# Side-chain replacements in a minibinder against Treponema acyl-CoA thioester hydrolase

The target, acyl-CoA thioester hydrolase from Treponema: MEKVLLEAEMPFKVEFYDVDTMGVVWHGNYIKYMEAVRCVLLDKIGYGYSEMMKEGFAFPVITINLKYVRSLVFGENAVIKAYLLEYKDRLRIKYEVLNSAGMVATKGETVQIAVDWNTKETQFESPELFVQRVEETIGNKAR

The starting minibinder: SLALDILAELMPPVAPDARDVTVYIFEEFLPDGTLEMTYTFDIEDPRGEPSRKVVIVRVPPEDLQ

In silico complex, binder last:
Amino acid sequence: MEKVLLEAEMPFKVEFYDVDTMGVVWHGNYIKYMEAVRCVLLDKIGYGYSEMMKEGFAFPVITINLKYVRSLVFGENAVIKAYLLEYKDRLRIKYEVLNSAGMVATKGETVQIAVDWNTKETQFESPELFVQRVEETIGNKAR
Amino acid sequence: SLALDILAELMPPVAPDARDVTVYIFEEFLPDGTLEMTYTFDIEDPRGEPSRKVVIVRVPPEDLQ
């Protein structure tokens, strides 16, 4: 397992509008759960959406991987966790969704690359302020 | 984001068996300002053969403002 640099988590309840006719969460909602907990992680770093916009960068997702292990059902209290793995050249995050029994329901991974909002140019390295904010957060946690 | 909101609607239904899905997302602005999003799905079913699906979504510039 790769080294986890930072982590975040977000509890959630499976709602009626999250499930299909079988009463289980459909694939699309895992995208939304991952996006939500990613925002929690980025807020801990101090480089969320508002900071990206101020600096003129976007971080589009270029790859998503999902492995569905167990279904989540209507009414379950679940937790999604995010694990920061890479940040310098690309933003790579792994995710685990835990069901009400604490068992893994779904695993995920996203890769994001910074893009200059005005020029639309992909950046080979993550923005300097983003890297600084990540390293400050890691350093504070490690101490 | 717009690309992920659209992707969430494009994801295949969840099966009870374990399934591995990888999505590659490529975004490009065409000369007329249209945003073209290409979603490539690599789907691996534990009991079936791997499959690949490509979906292209175009959003004209008037819908981006």

All structures and binding outcomes described here are computed predictions, not measurements.

## T22R and I25W

The first variant replaces binder Thr22, which hydrogen-bonds to target Asn65, and binder Ile25, which pairs its backbone with target Ile62 and packs against it. The predicted verdict is that binding worsens greatly relative to the starting design, the current lead. Arg22 rests on target Thr63 and Asn65, and Trp25 on target Val61 and Ile64, but the Ile62 pairing and the hydrogen bonds to Asn65 disappear. The added bulk may disturb the strand's alignment.

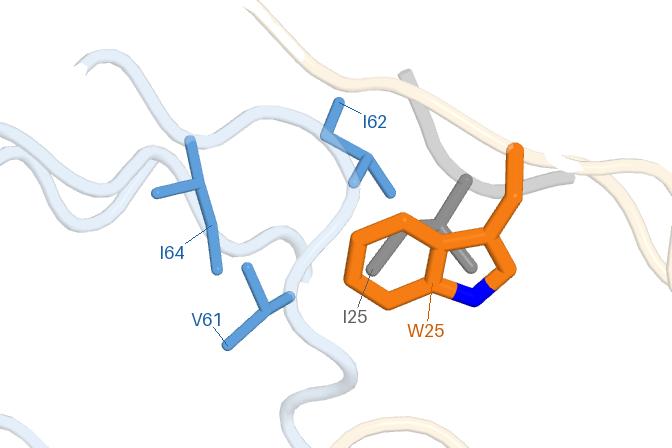
I25W beside target Val61, Ile62 and Ile64, with the old side chain gray, the new one orange and target residues blue. Throughout, dashed lines are the polar contacts of just the one model drawn; the description keeps to bonds found in a majority of the models.

## P16S and T22S

Serines replace binder Pro16, a loop residue without steady target contact, and Thr22, the partner of target Asn65. Predicted binding with this pair holds. Ser16 remains unengaged and Ser22 keeps the hydrogen bond, suggesting that a small hydroxyl side chain suffices there.

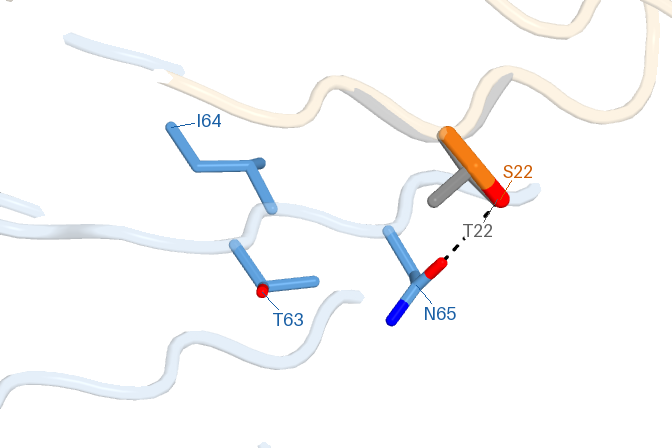
T22S beside target Thr63, Ile64 and Asn65.

## V14F and P16T

This variant alters two binder loop residues: Val14, which lies against target His27 and Tyr68, and the unengaged Pro16. Modelled binding afterwards is on par with that of the current lead. Phe14 finds no lasting partner and Thr16 only grazes His27, so the valine's packing appears dispensable.

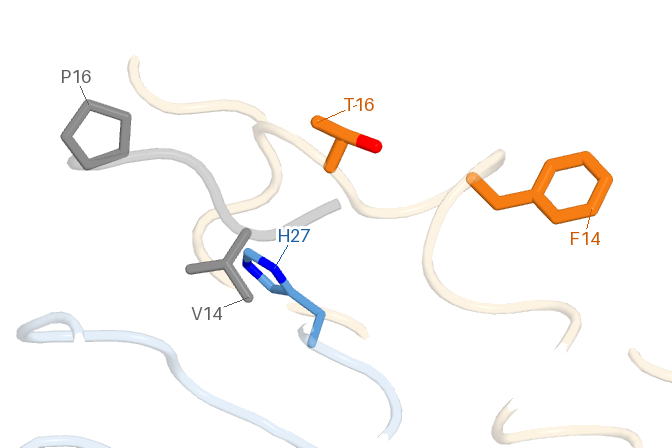
V14F and P16T near target His27, with the old binder laid onto the new pose.

## V14L

Leucine now takes the place of binder Val14 against target His27 and Tyr68. The computed verdict on binding is steady. Leu14 keeps both contacts, while binder Ala8 loses target Ile31 and binder Pro12 loses its backbone hydrogen bond to His27. Extra size seems to bring no net benefit.

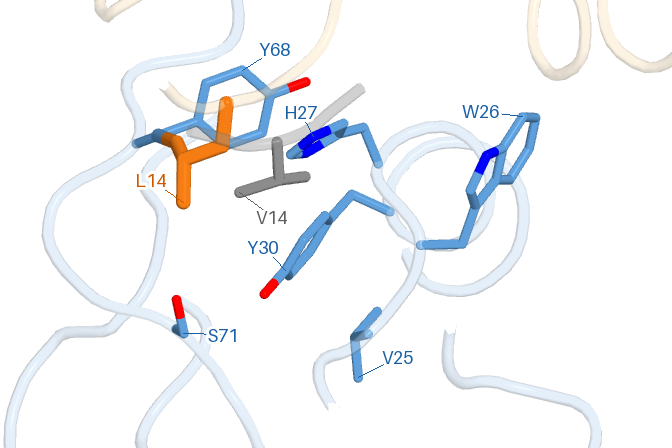
V14L among target Trp26, His27, Tyr30 and Tyr68.

## P16H and V23Y

The binder's unengaged Pro16 changes along with Val23, whose backbone pairs with target Ile64. Predicted binding with these replacements worsens sharply. His16 hydrogen-bonds to target Asp20, and Tyr23 keeps the pairing while packing against target Ile64 and Leu66. However, binder Leu7 and Ala8 lose their packing, which suggests that the tyrosine ring crowds the binder's helix.

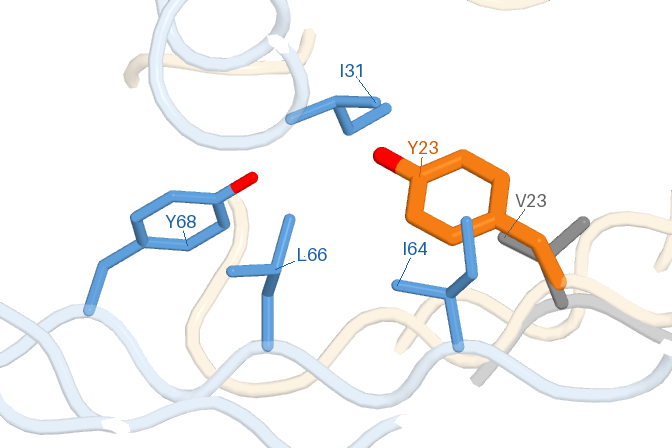
V23Y among target Ile31, Ile64, Leu66 and Tyr68.

## D17Q and T22E

Binder Asp17, which brushes target Tyr68, is replaced together with Thr22, which hydrogen-bonds to target Asn65. Expected binding afterwards is worse than that of the current lead. Gln17 has no steady partner, Glu22 leans on target Thr63, and binder positions 20 and 22 both lose their bonds to Asn65. Repulsion between binder Glu22 and Asp20 is one possible cause.

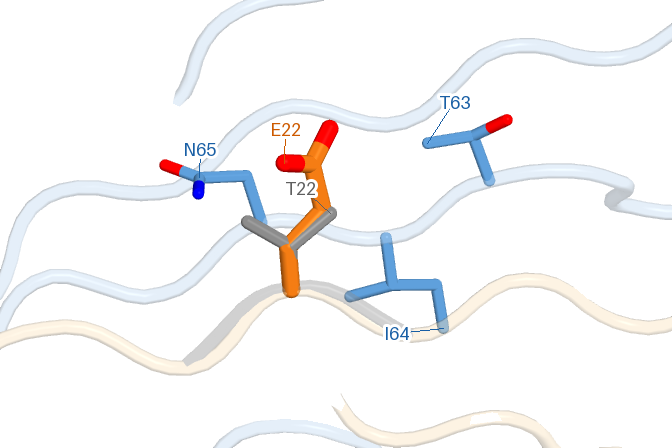
T22E beside target Thr63, Ile64 and Asn65.

## L4F and E27R

Here the replacements fall on binder Leu4, which sits on target Ile31 and Val61, and binder Glu27, which just reaches target Pro60. The modelled verdict is poorer binding. Phe4 extends its packing to target Glu35, Arg38 and Ile64, while Arg27 meets Pro60 and hydrogen-bonds to the Val61 backbone. These added contacts do not explain the decline.

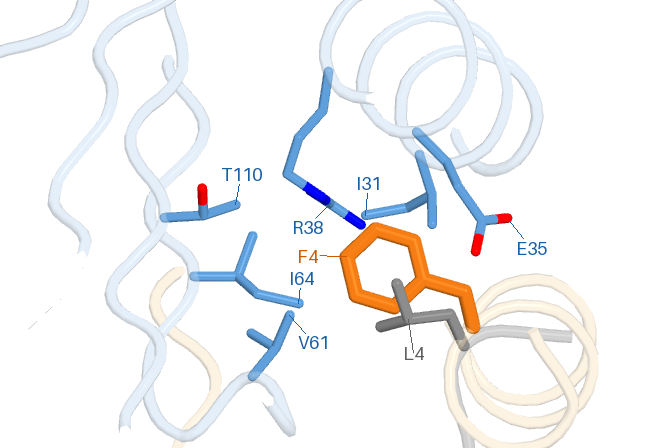
L4F among target Ile31, Glu35, Arg38, Val61 and Ile64.

## A8L and D17A

This variant enlarges binder Ala8, which faces target Gly28 and Ile31, and trims binder Asp17, which brushes target Tyr68. Computed binding with the pair holds. Leu8 also reaches target Lys32 and Ala17 is unengaged, while binder Leu7 leaves target Ile64. Gains and losses may cancel.

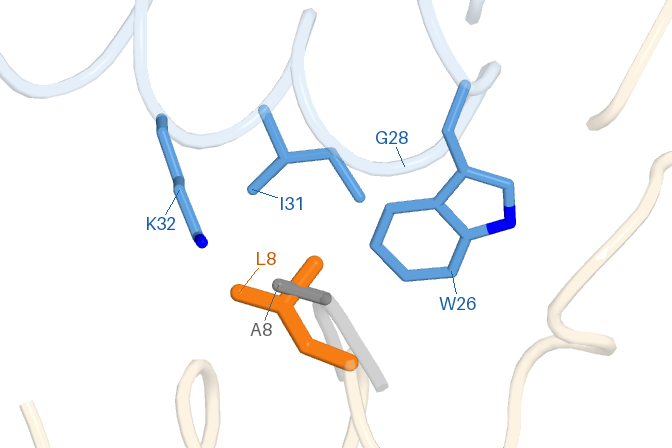
A8L among target Trp26, Gly28, Ile31 and Lys32.

## V23Y

Binder Val23, the backbone partner of target Ile64, now becomes tyrosine on its own. Predicted binding afterwards is far worse than that of the current lead. The binder cannot be placed reliably, so no new contacts can be read. Tyrosine alone is enough to do harm, plausibly because space here is limited.

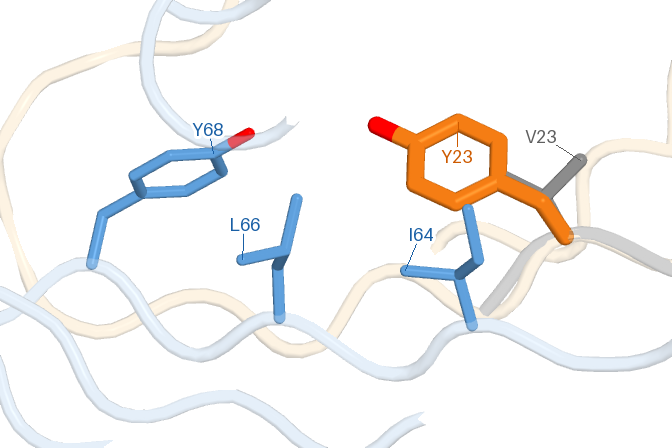
V23Y with target Ile64, Leu66 and Tyr68.

## M11Q and P12D

Polar residues replace binder Met11, which covers target His27, Gly28 and Ile31, and binder Pro12, whose backbone hydrogen-bonds to His27. The predicted verdict is much weaker binding. Gln11 hydrogen-bonds to target Asp20 and the His27 backbone, and Asp12 has no steady contact. The binder shifts, and its helix loses target Glu35 and Val61. Removing a hydrophobic anchor may be responsible, though this variant cannot separate the two replacements.

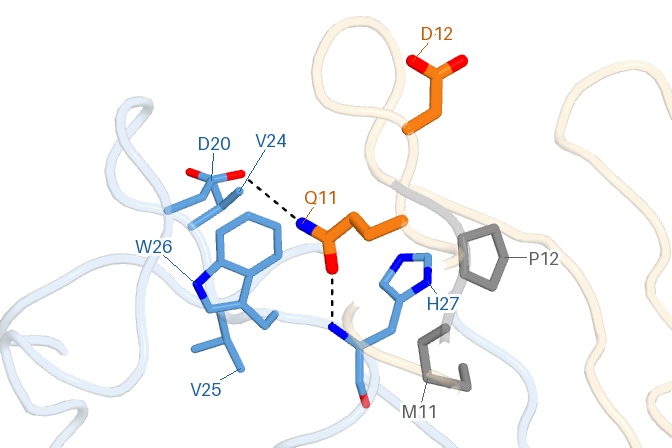
M11Q and P12D near target Asp20, Trp26 and His27, with the old binder laid onto the new pose.

## D17T and E27L

Two binder acids are replaced, Asp17 and Glu27, which lightly touch target Tyr68 and Pro60 respectively. Modelled binding with these replacements worsens. Thr17 is unengaged and Leu27 settles against Pro60, so the contacts offer no clear cause. Both variants lacking Glu27 decline, but each carries a second replacement.

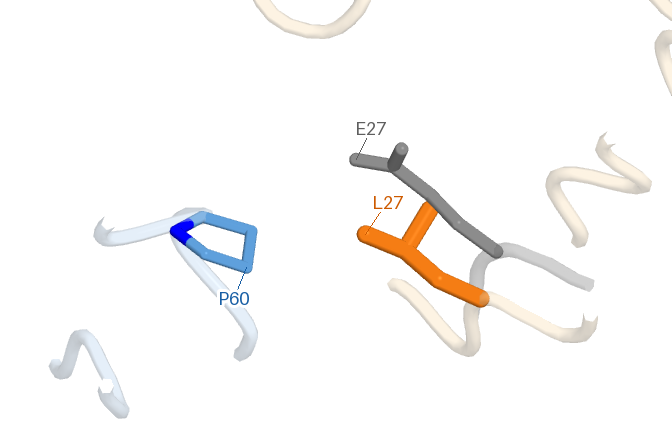
E27L beside target Pro60.

## A8V and D20E

Binder Ala8, against target Gly28 and Ile31, and binder Asp20, hydrogen-bonded to target Asn65, each grow modestly. Predicted binding afterwards is better than that of the current lead, and both replacements are carried forward. Val8 adds target Trp26 and Lys32, while Glu20 keeps Asn65 and lies along target Lys67. A longer acid may suit that positively charged neighbour, although neither replacement can be credited alone.

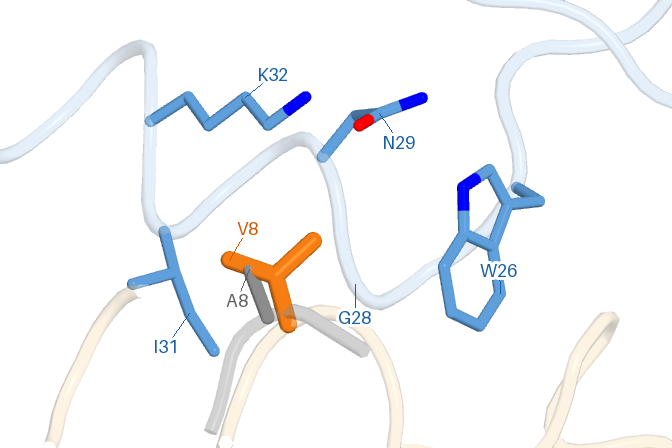
A8V among target Trp26, Gly28, Ile31 and Lys32.

## E20Y and Y24V

The next variant replaces binder Glu20, which engages target Asn65 and Lys67, and binder Tyr24, which rests on target Thr63. The computed verdict is a large loss of binding. Tyr20 retains both partners, but the binder's new Val24 only skims target Ile62 and Thr63. Lost charge near Lys67, lost packing on Thr63, or both could account for this.

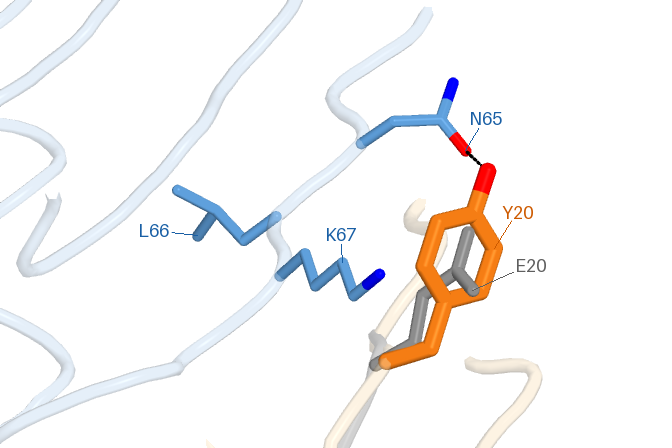
E20Y beside target Asn65, Leu66 and Lys67.

## P12D

Binder Pro12, which only grazes target His27 in the current lead, becomes aspartate, this time with Met11 intact. Predicted binding with P12D improves, and the replacement is kept. Asp12 lies against target Trp26 and hydrogen-bonds to the backbone of target His27 and Gly28. These two residues begin a helix, where free amide groups probably welcome a carboxylate. The earlier decline thus likely reflects M11Q or the different background.

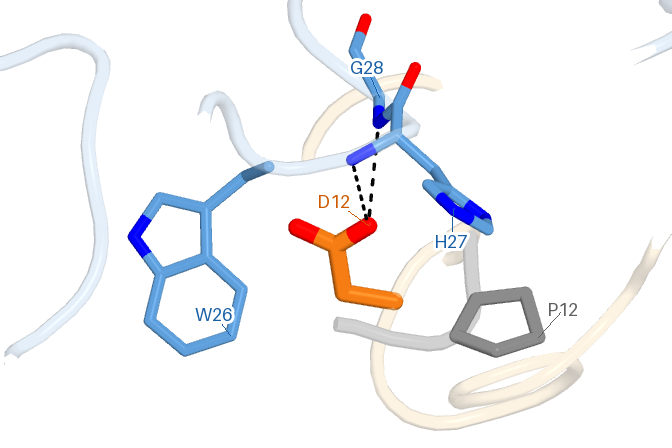
P12D beside target Trp26, His27 and Gly28.

## A18K

Lysine replaces binder Ala18, a loop residue in faint contact with target His27 and Tyr68. Expected binding afterwards is far worse than that of the current lead. Lys18 gains a backbone hydrogen bond with Tyr68, which leaves the loss unexplained. A long cation may be unwelcome near target Lys67 and Arg70.

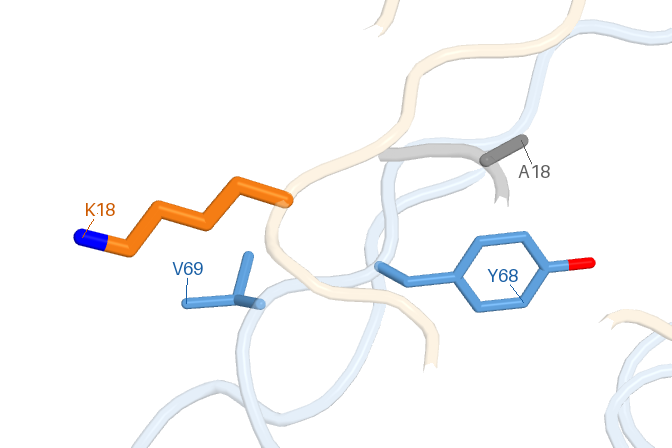
A18K near target Tyr68 and Val69, with the old binder laid onto the new pose.

## A18R and E20M

Binder Ala18, at the edge of target His27 and Tyr68, changes along with binder Glu20, the partner of target Asn65 and Lys67. The modelled verdict is greatly worsened binding. No dependable arrangement of the complex emerges. Adding a cation while removing an acid fits the same electrostatic reading, but does not establish it.

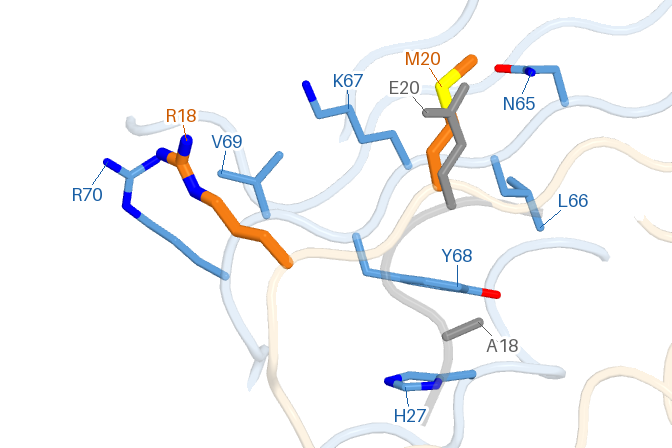
A18R and E20M with target His27, Asn65, Lys67, Tyr68 and Arg70.

## L7Y and D17E

This variant replaces binder Leu7, which contacts target Ile31, and binder Asp17, now without a steady partner. Predicted binding with the pair worsens markedly. Tyr7 spreads over target His27, Gly28, Ile31 and Leu66 and hydrogen-bonds to target Tyr68, which Glu17 barely reaches. The binder moves, its Leu4 leaving target Val61 and its Val8 leaving target Ile31 and Lys32. The ring may wedge the helix out of position.

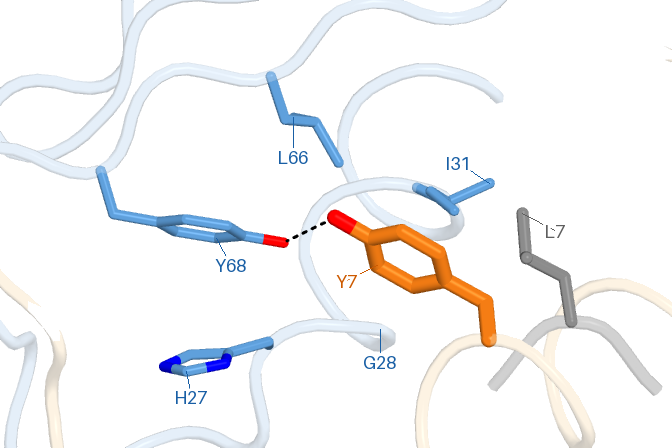
L7Y among target His27, Gly28, Ile31, Leu66 and Tyr68, with the old binder laid onto the new pose.

## V8A and P46R

Binder Val8, against target Gly28, Ile31 and Lys32, reverts to alanine, and binder Pro46, an unengaged loop residue, becomes arginine. Computed binding afterwards is better than that of the current lead, and both replacements are kept. Ala8 retains Gly28 and Lys32, binder Leu4 and Met11 regain Ile31, and the backbone of binder Ser1 again bonds to target Glu35. Alanine may let the helix seat more closely. Arg46 makes no steady contact, but an indirect contribution cannot be excluded.

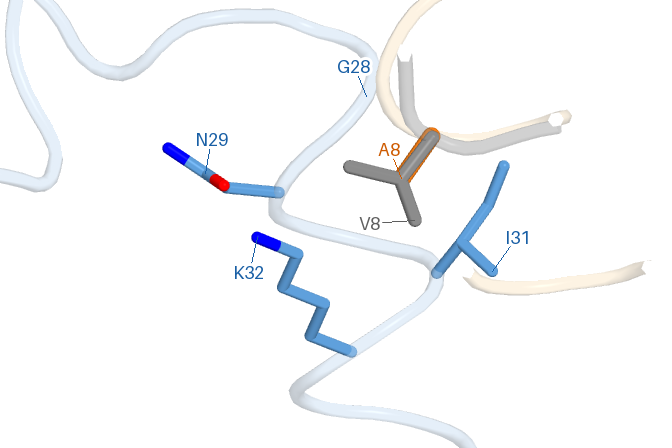
V8A among target Gly28, Asn29, Ile31 and Lys32.

## P12D, D20E and P46R together

This last variant is the best overall, with a confidently modelled interface and far better predicted binding than the starting design.

Its sequence: SLALDILAELMDPVAPDAREVTVYIFEEFLPDGTLEMTYTFDIEDRRGEPSRKVVIVRVPPEDLQ

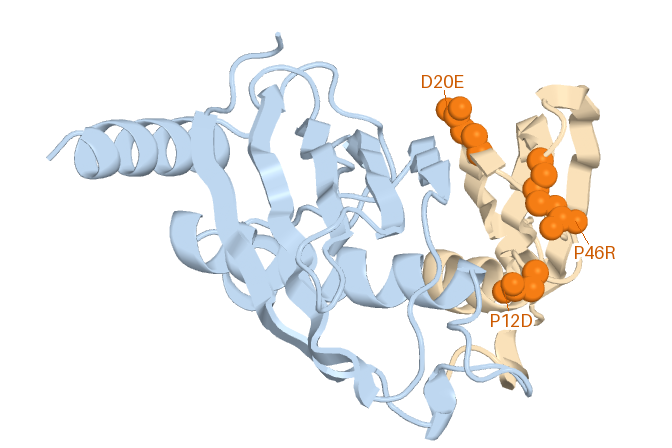
The final complex, with the target pale blue, the binder pale orange and the side chains of P12D, D20E and P46R as orange spheres.

The predictions favor a binder strand whose Arg19, Val21, Val23 and Ile25 pair through their backbones with target Tyr68, Leu66, Ile64 and Ile62. Along it, the preferred design has glutamate at position 20 by target Asn65 and Lys67, a small hydroxyl residue at 22 for Asn65, a compact valine at 23, and tyrosine at 24 over target Thr63.

They also favor a helix whose Leu4, Leu7 and Met11 gather around target Ile31, with a small nonpolar residue at position 8 facing target Gly28. With Met11 retained, aspartate at binder position 12 engages the backbone of target His27 and Gly28, the only gain traced to a single replacement.

The clearest things to avoid in the binder are tyrosine at 23 and long cations at 18. Paired replacements add less certain warnings against aromatic rings at 4, 7 and 25, long charged residues at 22, and removal of Met11, Glu20, Tyr24 or Glu27. On this target, extra contacts from a larger side chain often accompany weaker predicted binding, especially when the helix or strand loses contacts it already has.